Side-chain swaps in an antibody Fv against UPF0125 protein NCTC12871_01173

The target is UPF0125 protein NCTC12871_01173 from Pseudomonadota, possibly a single domain of it.

Target sequence: MSDIRITIAYALPKRHFLKSYTVSEGTTVEEAILHSKLLEKFPNIDLHKNKVGIFSRPVTLKDTVNNGDRIEIYRPLLADPREIRRQRAKEQAMNS

Starting Fv, numbered sequentially along each chain: VH: QVQLQQSGPELEKPGASVKISCKASGYTFTGHNMNWVKQSHGKSLEWIGLIRPDFGFTSYNQKFRGKATLTVDKSSSTAYMDLLSLTSEDSAVYFCARRGDDNYAFAYWGSGTPVTVSS VL: DIELTQSPAIMSASPGEKVTMTCSASSSVYDVHWYQQKSGTSPKRWIYDTSKLYSGVPGRFSGSGSGNSYSLTISSVEAEDDATYYCQQTFGSTMTFGSGTKVEIK

In silico complex, binder last:
């Protein structure tokens, strides 16, 4: 198995935490995050609750990573007034 | 529906060890980190650390390294905390706590386990 | 570690008074959470993400702030608000709590 390069990003309110890592081929999303020490820096992250994606696509923790992938860990949904109004409008349209 | 049921009060001598349990129900145990918090008598709350049940990985407040050890039993949905080499400064109420689904606040708290260390 | 300093440590208020307590962080934390604790009980979830009330929390409670400076306000205190209030940050590598503000209702 050869080594591959990946990037792990965590979205903070005003910036991203971003760091590159070398992992083995066949490494899963979960394994990459757990061994990155990111969770020691941000212990508030719960991998089963924070959403995770690659190139803005949702992935599961069991998916394998590829060379050049950027794993993205998202904060929980913010209660933005605009987002709340948008969600309510969407729910009303579905219930019409 | 989420419940965190903690073990009962402990009375111990200096130098002893104690193991506190926190049995979780109402959610998928391996789907959430379990936090532990110390409240000394009449004092503020201190985060001890957390455990990630899937792999048993832990994060500790540096102050509690060597004092507390966090483990889980996935088959019984129970988290444990061992307190080692007890002194009177370890006398406190210890809570387990779980993060909310959609925010980072501790949304669920156990009832607390009092630990008293006396000679 | 990010230290949270709550002020005042103790306050007294009469029913109907407006009270405000503060939580100051030693470095920027993005949000704080608040907990209510009555004597002999576990902390109870109260305010999350600075300003969002949990279900069942009375509307007289509000939270505000950003960066290093946060506050909890009770617009018109009631006897049942007699408790200690703690702020918390969960951003740092060590999560920390403030030392608490004890509100005594006369």
């Amino acid at each position: 198995m050869s080594d591959i390069r990946i990037t792990i990003a965590y979205a903070l309110p005003k910036r991203h935490f971003l760091k590159s890592y070398t992992v083995s081929e066949g490494t899963t999303v979960e394994e990459a995050i757990l061994h990155s020490k990111l969770l020691e820096k941000f212990p508030n992250i719960d991998l089963h609750k924070n959403k995770v994606g690659i190139f803005s696509r949702p992935v599961t923790l069991k998916d394998t990573v590829n060379n050049g992938d950027r794993i993205e860990i998202y904060r929980p949904l913010l209660a933005d007034p605009r987002e709340i109004r948008r969600q309510r409008a969407k729910e009303q349209a579905m219930n019409s | 529906q989420v419940q965190l049921q903690q073990s009962g009060p402990e009375l111990e001598k200096p130098g002893a060890s104690v193991k506190i349990s926190c049995k979780a129900s109402g959610y998928t145990f391996t789907g959430h980190n379990m936090n532990w918090v110390k409240q000394s008598h009449g004092k503020s709350l201190e985060w001890i650390g957390l455990i990630r049940p899937d792999f048993g990985f832990t994060s500790y407040n540096q102050k509690f390294r060597g004092k507390a050890t966090l483990t889980v039993d996935k088959s019984s949905s129970t988290a444990y905390m061992d307190l080692l080499s007890l002194t009177s400064e370890d006398s406190a109420v210890y809570f387990c706590a779980r993060r909310g689904d959609d925010n980072y606040a501790f949304a669920y708290w156990g009832s607390g386990t009092p630990v008293t260390v006396s000679s | 570690d990010i230290e949270l300093t709550q002020s005042p440590a103790i306050m007294s208020a009469s029913p109907g008074e407006k009270v405000t307590m503060t939580c100051s962080a030693s470095s920027s934390v993005y949000d704080v959470h608040w907990y209510q604790q009555k004597s002999g009980t576990s902390p109870k979830r109260w305010i999350y993400d600075t300003s969002k009330l949990y279900s069942g929390v009375p509307g007289r409670f509000s939270g505000s702030g950003s960066g290093n400076s946060y506050s909890l306000t009770i617009s018109s205190v009631e006897a049942e608000d007699d408790a200690t209030y703690y702020c918390q940050q969960t951003f740092g590598s060590t999560m920390t709590f403030g030392s608490g503000t004890k509100v005594e209702i006369k």

All structures and binding effects here are computed predictions, not laboratory measurements.

In the first trial, introduce VH F57I + VH Y104V and what you get is a decline in predicted binding. The variant cannot be placed reliably. VH F57 normally rests against target L34, while VH Y104 hydrogen-bonds to target Y10 and N50 and lies against N44 and P76. Both replacements are greasy but smaller, and valine lacks the hydroxyl, so either could be responsible.

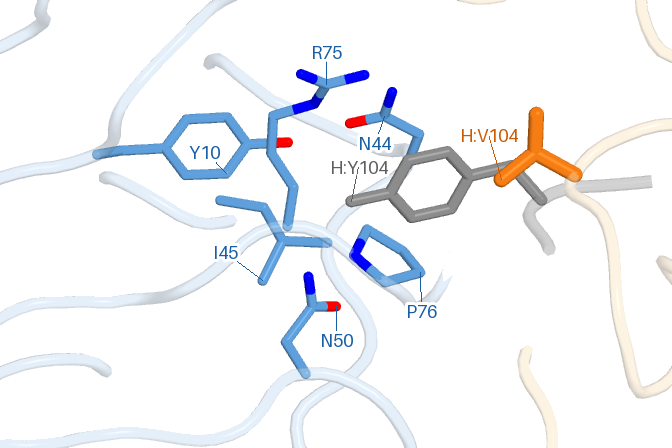
VH Y104V near target Y10, N44, N50 and P76, with the old side chain gray, the new one orange and target residues blue. Throughout, dashed lines are the polar contacts of just the one model drawn; the text counts only contacts that most of the models share.

Once VH T30Q + VH Y104S is made, the predicted interaction is badly undermined, and no dependable pose emerges. VH T30 only grazes target H48, which makes the tyrosine the likelier loss. Serine keeps a hydroxyl, but probably cannot deliver it to target Y10 and N50 without the ring's reach.

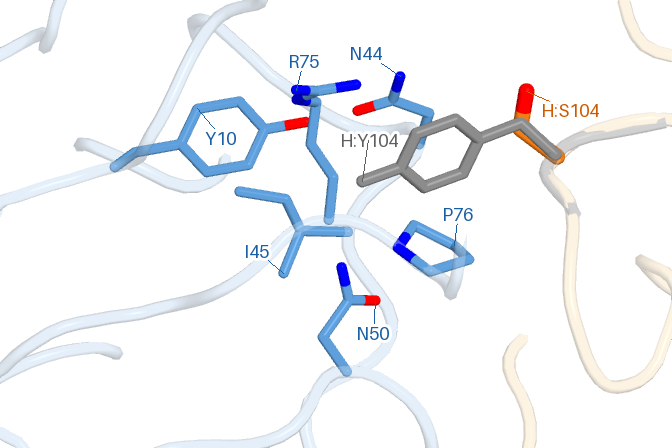
VH Y104S, laid onto the earlier pose, near target Y10, N44, N50 and P76.

With VH R99P + VL S93Y, the modelled complex seems far more loosely bound, and its geometry is uncertain. VH R99 donates hydrogen bonds to target N50 and the backbone of N44, which proline cannot do. VL S93 sits against target K41, where a tyrosine might also be too bulky.

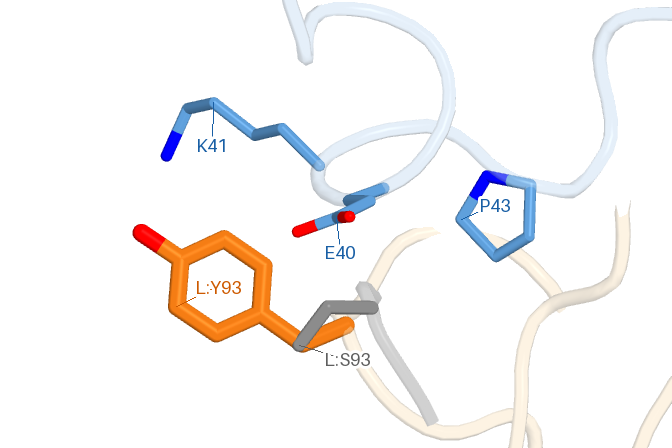
VL S93Y, laid onto the earlier pose, near target E40, K41 and P43.

The way I see it, VH G31S + VL Y30Q is a large loss for predicted binding. VH G31 skims target D46, H48 and K49, and VL Y30 leans on target P13. Glutamine gives up a favorable ring-on-proline contact, but without a trustworthy pose I cannot separate that from the serine's effect.

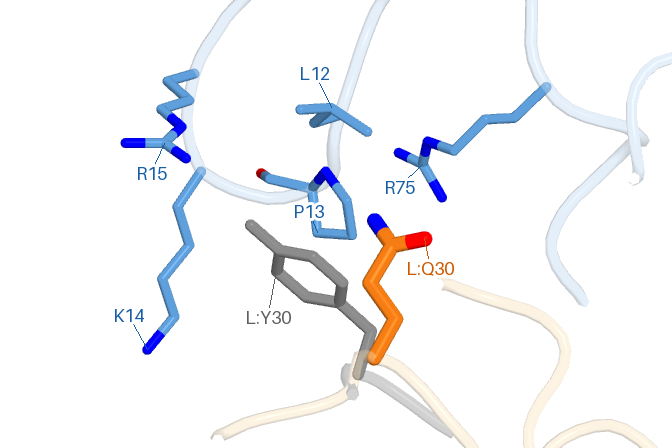
VL Y30Q, laid onto the earlier pose, near target L12, P13, K14 and R15.

Introduce VH L50I + VH D54E and predicted binding declines. Isoleucine at VH 50 still meets target P43, as leucine does. The longer acid at VH 54 trades a hydrogen bond to target H48 for a salt bridge with target K62, and stays close to the like charge of target E30. The new ion pair may not repay the lost histidine bond.

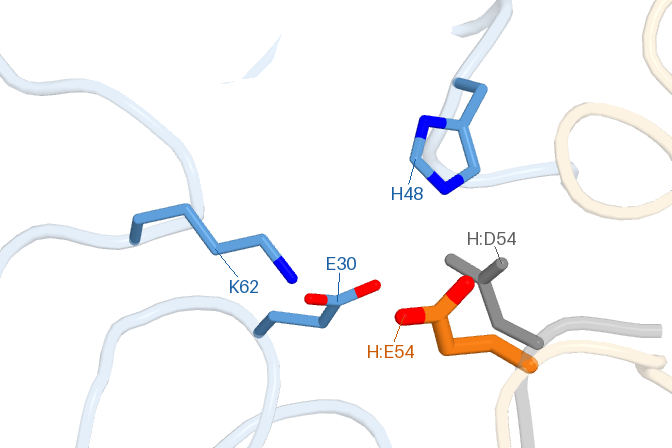
VH D54E with target E30, H48 and K62.

Once VH H32K + VH N103Y is made, the modelled interaction is severely weakened, leaving no settled binding mode. VH H32 lies along target K49 and hydrogen-bonds to it, so a lysine there would plausibly face a repelling positive charge. VH N103 only brushes target P76, and the effect of enlarging it is unknown.

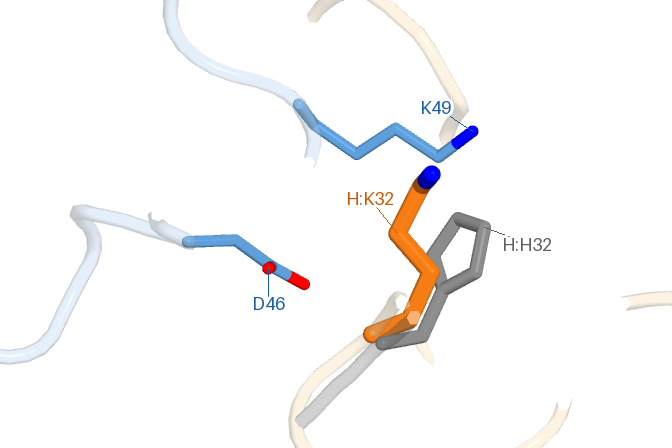
VH H32K, laid onto the earlier pose, beside target D46 and K49.

With VH N33V + VH S59Y, the predicted complex seems much looser and has no well-defined arrangement. VH N33 hydrogen-bonds to the backbone of target I45 and fits against D46, bonding to it through its own main chain. Valine cannot supply the side-chain bond. VH S59 lies just at the edge of target L39, E40 and P43, where tyrosine could add crowding.

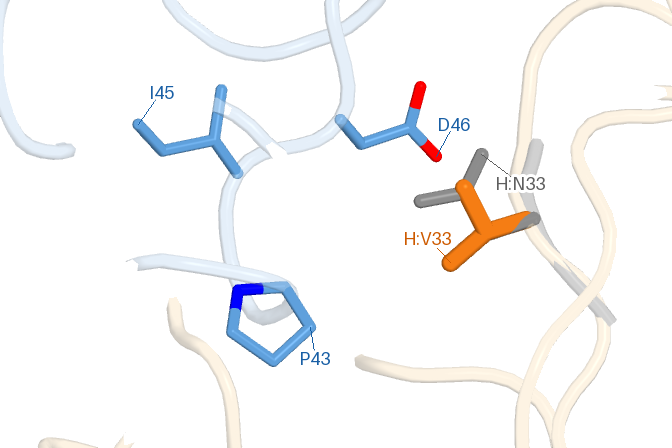
VH N33V, laid onto the earlier pose, near target P43, I45 and D46.

To my eye, VL K52E + VL G92E is a heavy loss for computed binding, with the docking left uncertain. VL K52 has no lasting contact with the target, and VL G92 merely skirts target K41 and P43, so contacts explain little. The loop may need glycine's flexibility, or the added negative charge may be unwelcome.

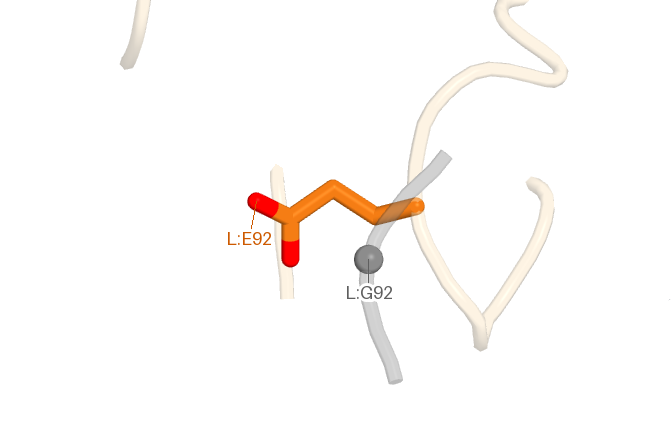
VL G92E, with no target residue near enough to draw.

Introduce VH S59V + VL S93T and you get weaker predicted binding. Valine at VH 59 now lies against target E40, and threonine at VL 93 hydrogen-bonds to the backbone of target K41, where serine simply rested against that residue. However, VH R52 loses its hydrogen bond to the backbone of target P43. New contacts at the rim may be costing a more useful one nearby.

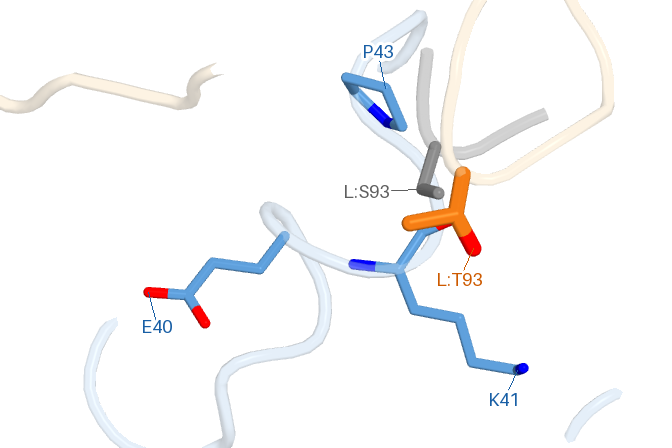
VL S93T with target E40, K41 and P43.

Once VH D54I + VL Y30A is made, the predicted interaction is sharply undermined, and the Fv finds no convincing position. Isoleucine removes the charge next to target E30, but also the group that bonds to target H48. Alanine meanwhile strips away the ring that covers target P13. Any electrostatic relief appears to be outweighed.

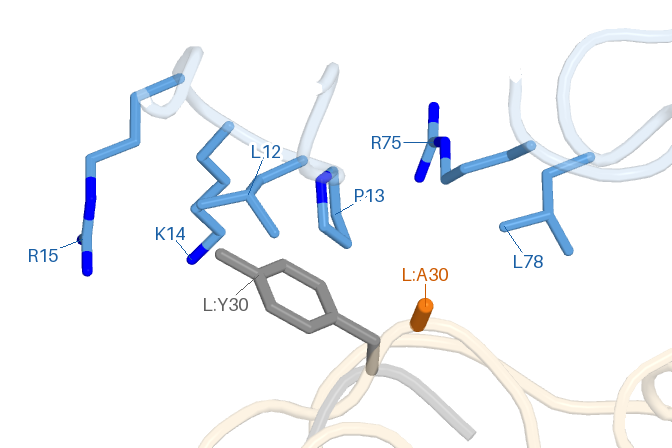
VL Y30A near target L12, P13, K14 and R15.

With VH H32Y + VH R99T, the modelled complex seems far less tightly bound, and its pose is unresolved. Tyrosine keeps a ring at VH 32 but may not reproduce histidine's bond to target K49. Threonine at VH 99 is polar, yet probably too short to reach target N44 and N50 as arginine does.

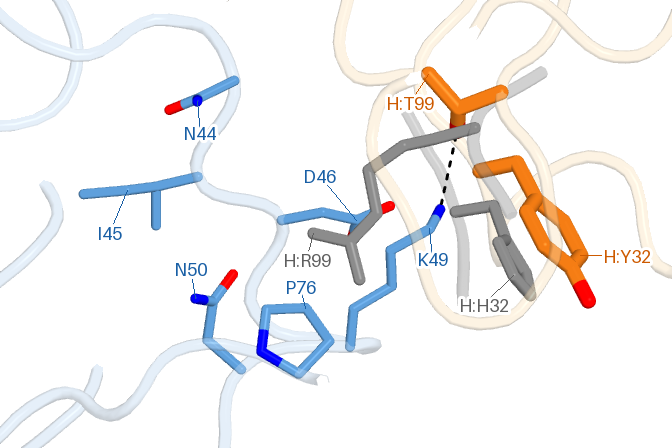
VH R99T and VH H32Y near target N44, D46, K49 and N50.

The way I see it, VH G31N + VH F55W is a large gain for predicted binding. Asparagine at VH 31 settles against target H48, which glycine only skimmed. Phenylalanine at VH 55 covers target E30 and L34, and tryptophan keeps both while extending to L47, H48 and L61. VH D54 also nestles against target H48 and no longer sits close to target E30.

My reading is that the larger indole fills a partly hydrophobic patch while its neighbors close around the histidine, though neither swap is tested alone. Both are carried forward in the working design.

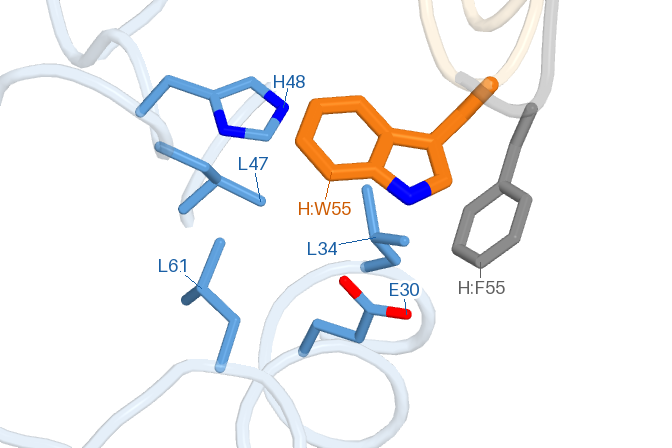
VH F55W with target E30, L34, L47, H48 and L61.

Introduce VH N31D + VL Y30P and what you get is a steep decline in predicted binding. Aspartate at VH 31 only grazes target D46, H48 and K49, perhaps repelled by D46. In the working design, VL Y30 spreads over target L12, P13 and K14 and hydrogen-bonds to R15, whereas proline keeps only the P13 contact. The pose moves, and VH D101 loses its salt bridge to target K49.

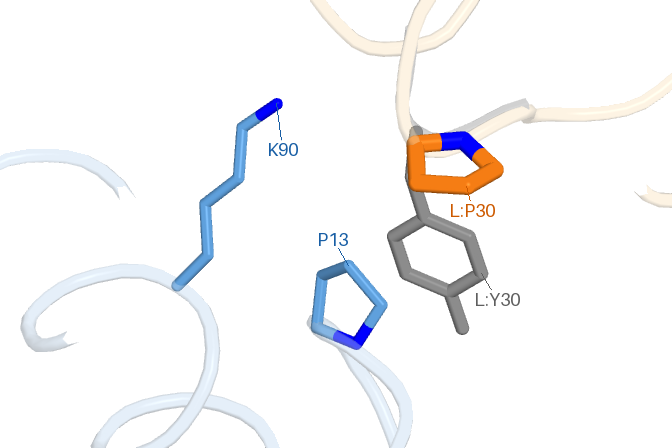
VL Y30P near target P13 and K90, with the old binder laid onto the new pose.

Once VH R99Q + VH D102Y is made, the computed interaction is greatly weakened, with no reliable placement. Glutamine can donate hydrogen bonds, but it is shorter than arginine and uncharged, so it may miss target N44 and N50. VH D102 has only glancing contact with target P76 and L77, though tyrosine could disturb the loop.

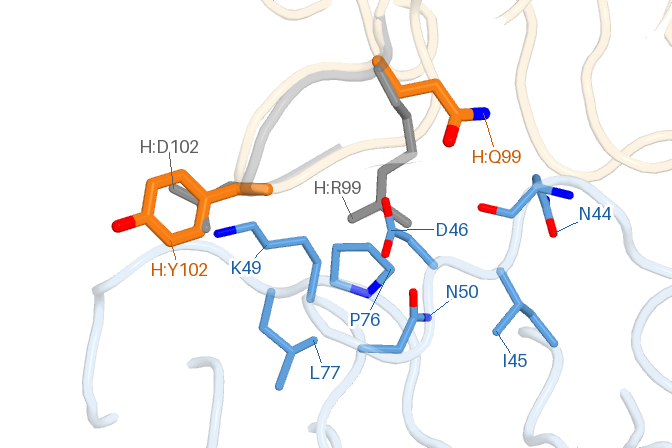
VH R99Q and VH D102Y, laid onto the earlier pose, near target N44, N50, P76 and L77.

With VH H32Y + VH Y104V, the predicted complex seems much more loosely held and cannot be docked with confidence. The pair alters the residue lying on target K49 and removes the ring that bonds to target Y10 and N50. Each swap has already appeared in another losing pair, so the blame stays undivided.

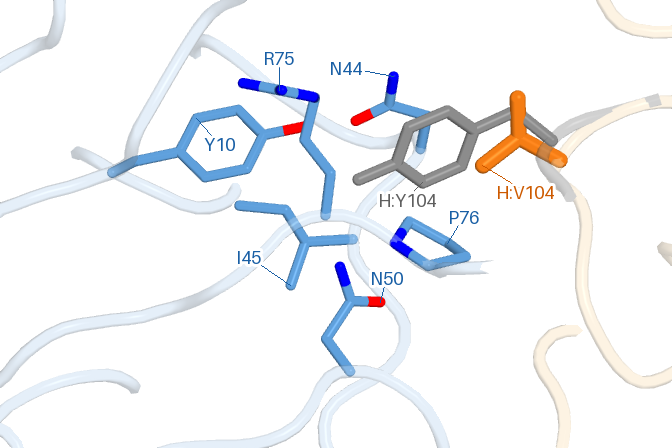
VH Y104V, laid onto the earlier pose, near target Y10, N44, N50 and P76.

As I read it, VH R99Q + VL F91G is a major loss for predicted binding, and the pose is again uncertain. The arginine that bonds to target N44 and N50 goes, together with the phenylalanine lying on target L12 and F42. Either could matter, although every variant lacking VH R99 has fared very poorly.

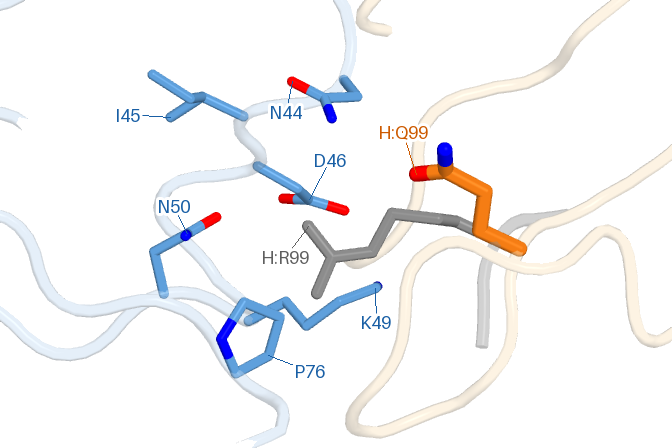
VH R99Q near target N44, D46, K49 and N50.

Introduce VH Y104K + VL T90V and predicted binding falls sharply, with no clear binding mode. Lysine has reach but lacks the flat face that tyrosine presents to target N44 and P76. VL T90 bonds to target N44 through its backbone, which valine retains, so the tyrosine is my stronger suspect.

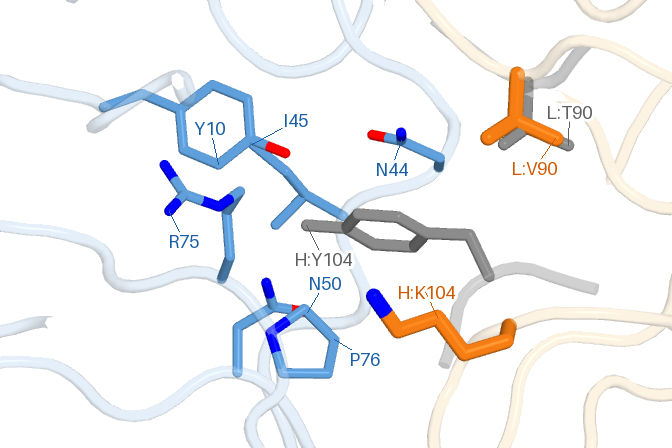
VH Y104K and VL T90V, laid onto the earlier pose, near target Y10, N44, N50 and P76.

Once VL Y30E + VL F91G is made, the predicted interaction is strengthened. Glutamate at VL 30 gives up tyrosine's contact with target K14, but still lies on L12 and P13 and turns the hydrogen bond with R15 into a salt bridge. Glycine at VL 91 abandons the packing on target L12 and F42, and its backbone now hydrogen-bonds to R15.

Removing the phenyl ring may let the arginine approach both partners, although the two contributions are not isolated. Since VL F91G is tolerated here, its earlier loss alongside VH R99Q more likely reflects the missing VH arginine or the absence of this glutamate. Both swaps join the working design.

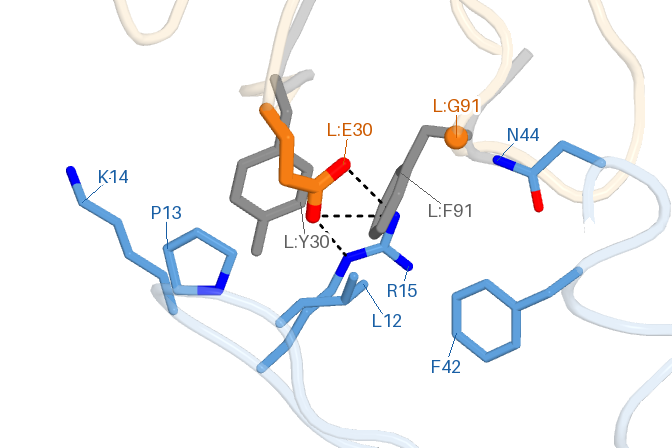
VL Y30E and VL F91G with target L12, P13, R15 and F42.

The best design overall carries VH G31N + VH F55W + VL Y30E + VL F91G. It is predicted to bind far better than the start, with a confidently modelled interface.

Final sequence: VH: QVQLQQSGPELEKPGASVKISCKASGYTFTNHNMNWVKQSHGKSLEWIGLIRPDWGFTSYNQKFRGKATLTVDKSSSTAYMDLLSLTSEDSAVYFCARRGDDNYAFAYWGSGTPVTVSS VL: DIELTQSPAIMSASPGEKVTMTCSASSSVEDVHWYQQKSGTSPKRWIYDTSKLYSGVPGRFSGSGSGNSYSLTISSVEAEDDATYYCQQTGGSTMTFGSGTKVEIK

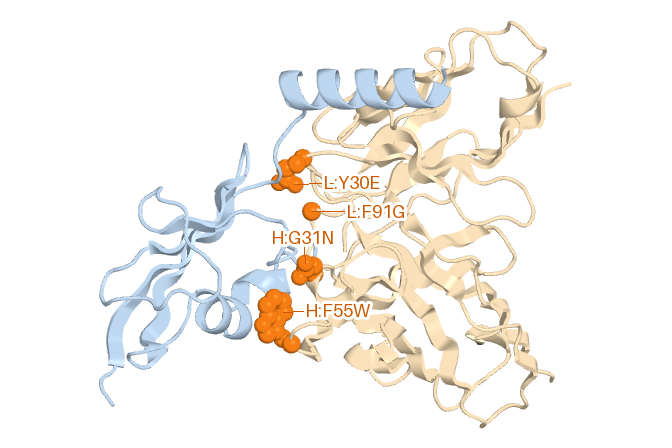
The whole final complex, with the target pale blue, the binder pale orange and side chains that differ from the start as orange spheres.

The predictions favor a binder that keeps a polar grip on the target loop from P43 to N50. VH N33, R52 and R99 supply hydrogen bonds to its backbone, VH H32 and D101 hold target K49, and VH Y104 provides a ring and hydroxyl for target Y10, N44, N50 and P76. Hydrophobic VH W47, VH L50 and VL M95 surround target P43.

On one flank, the models favor tryptophan at VH 55, covering target L34, L47 and L61 and hydrogen-bonding to target E30, with VH N31 and D54 against target H48. On the other, they favor an acid at VL 30 paired with glycine at VL 91 to receive target R15.

They argue against replacing VH H32, N33, R99 or Y104, against placing like charges beside target K49 or D46, and against trading established hydrogen bonds for contacts at the rim. Because every swap comes with a partner, these preferences are firmest where a position recurs in losing pairs, as VH 99 and VH 104 do.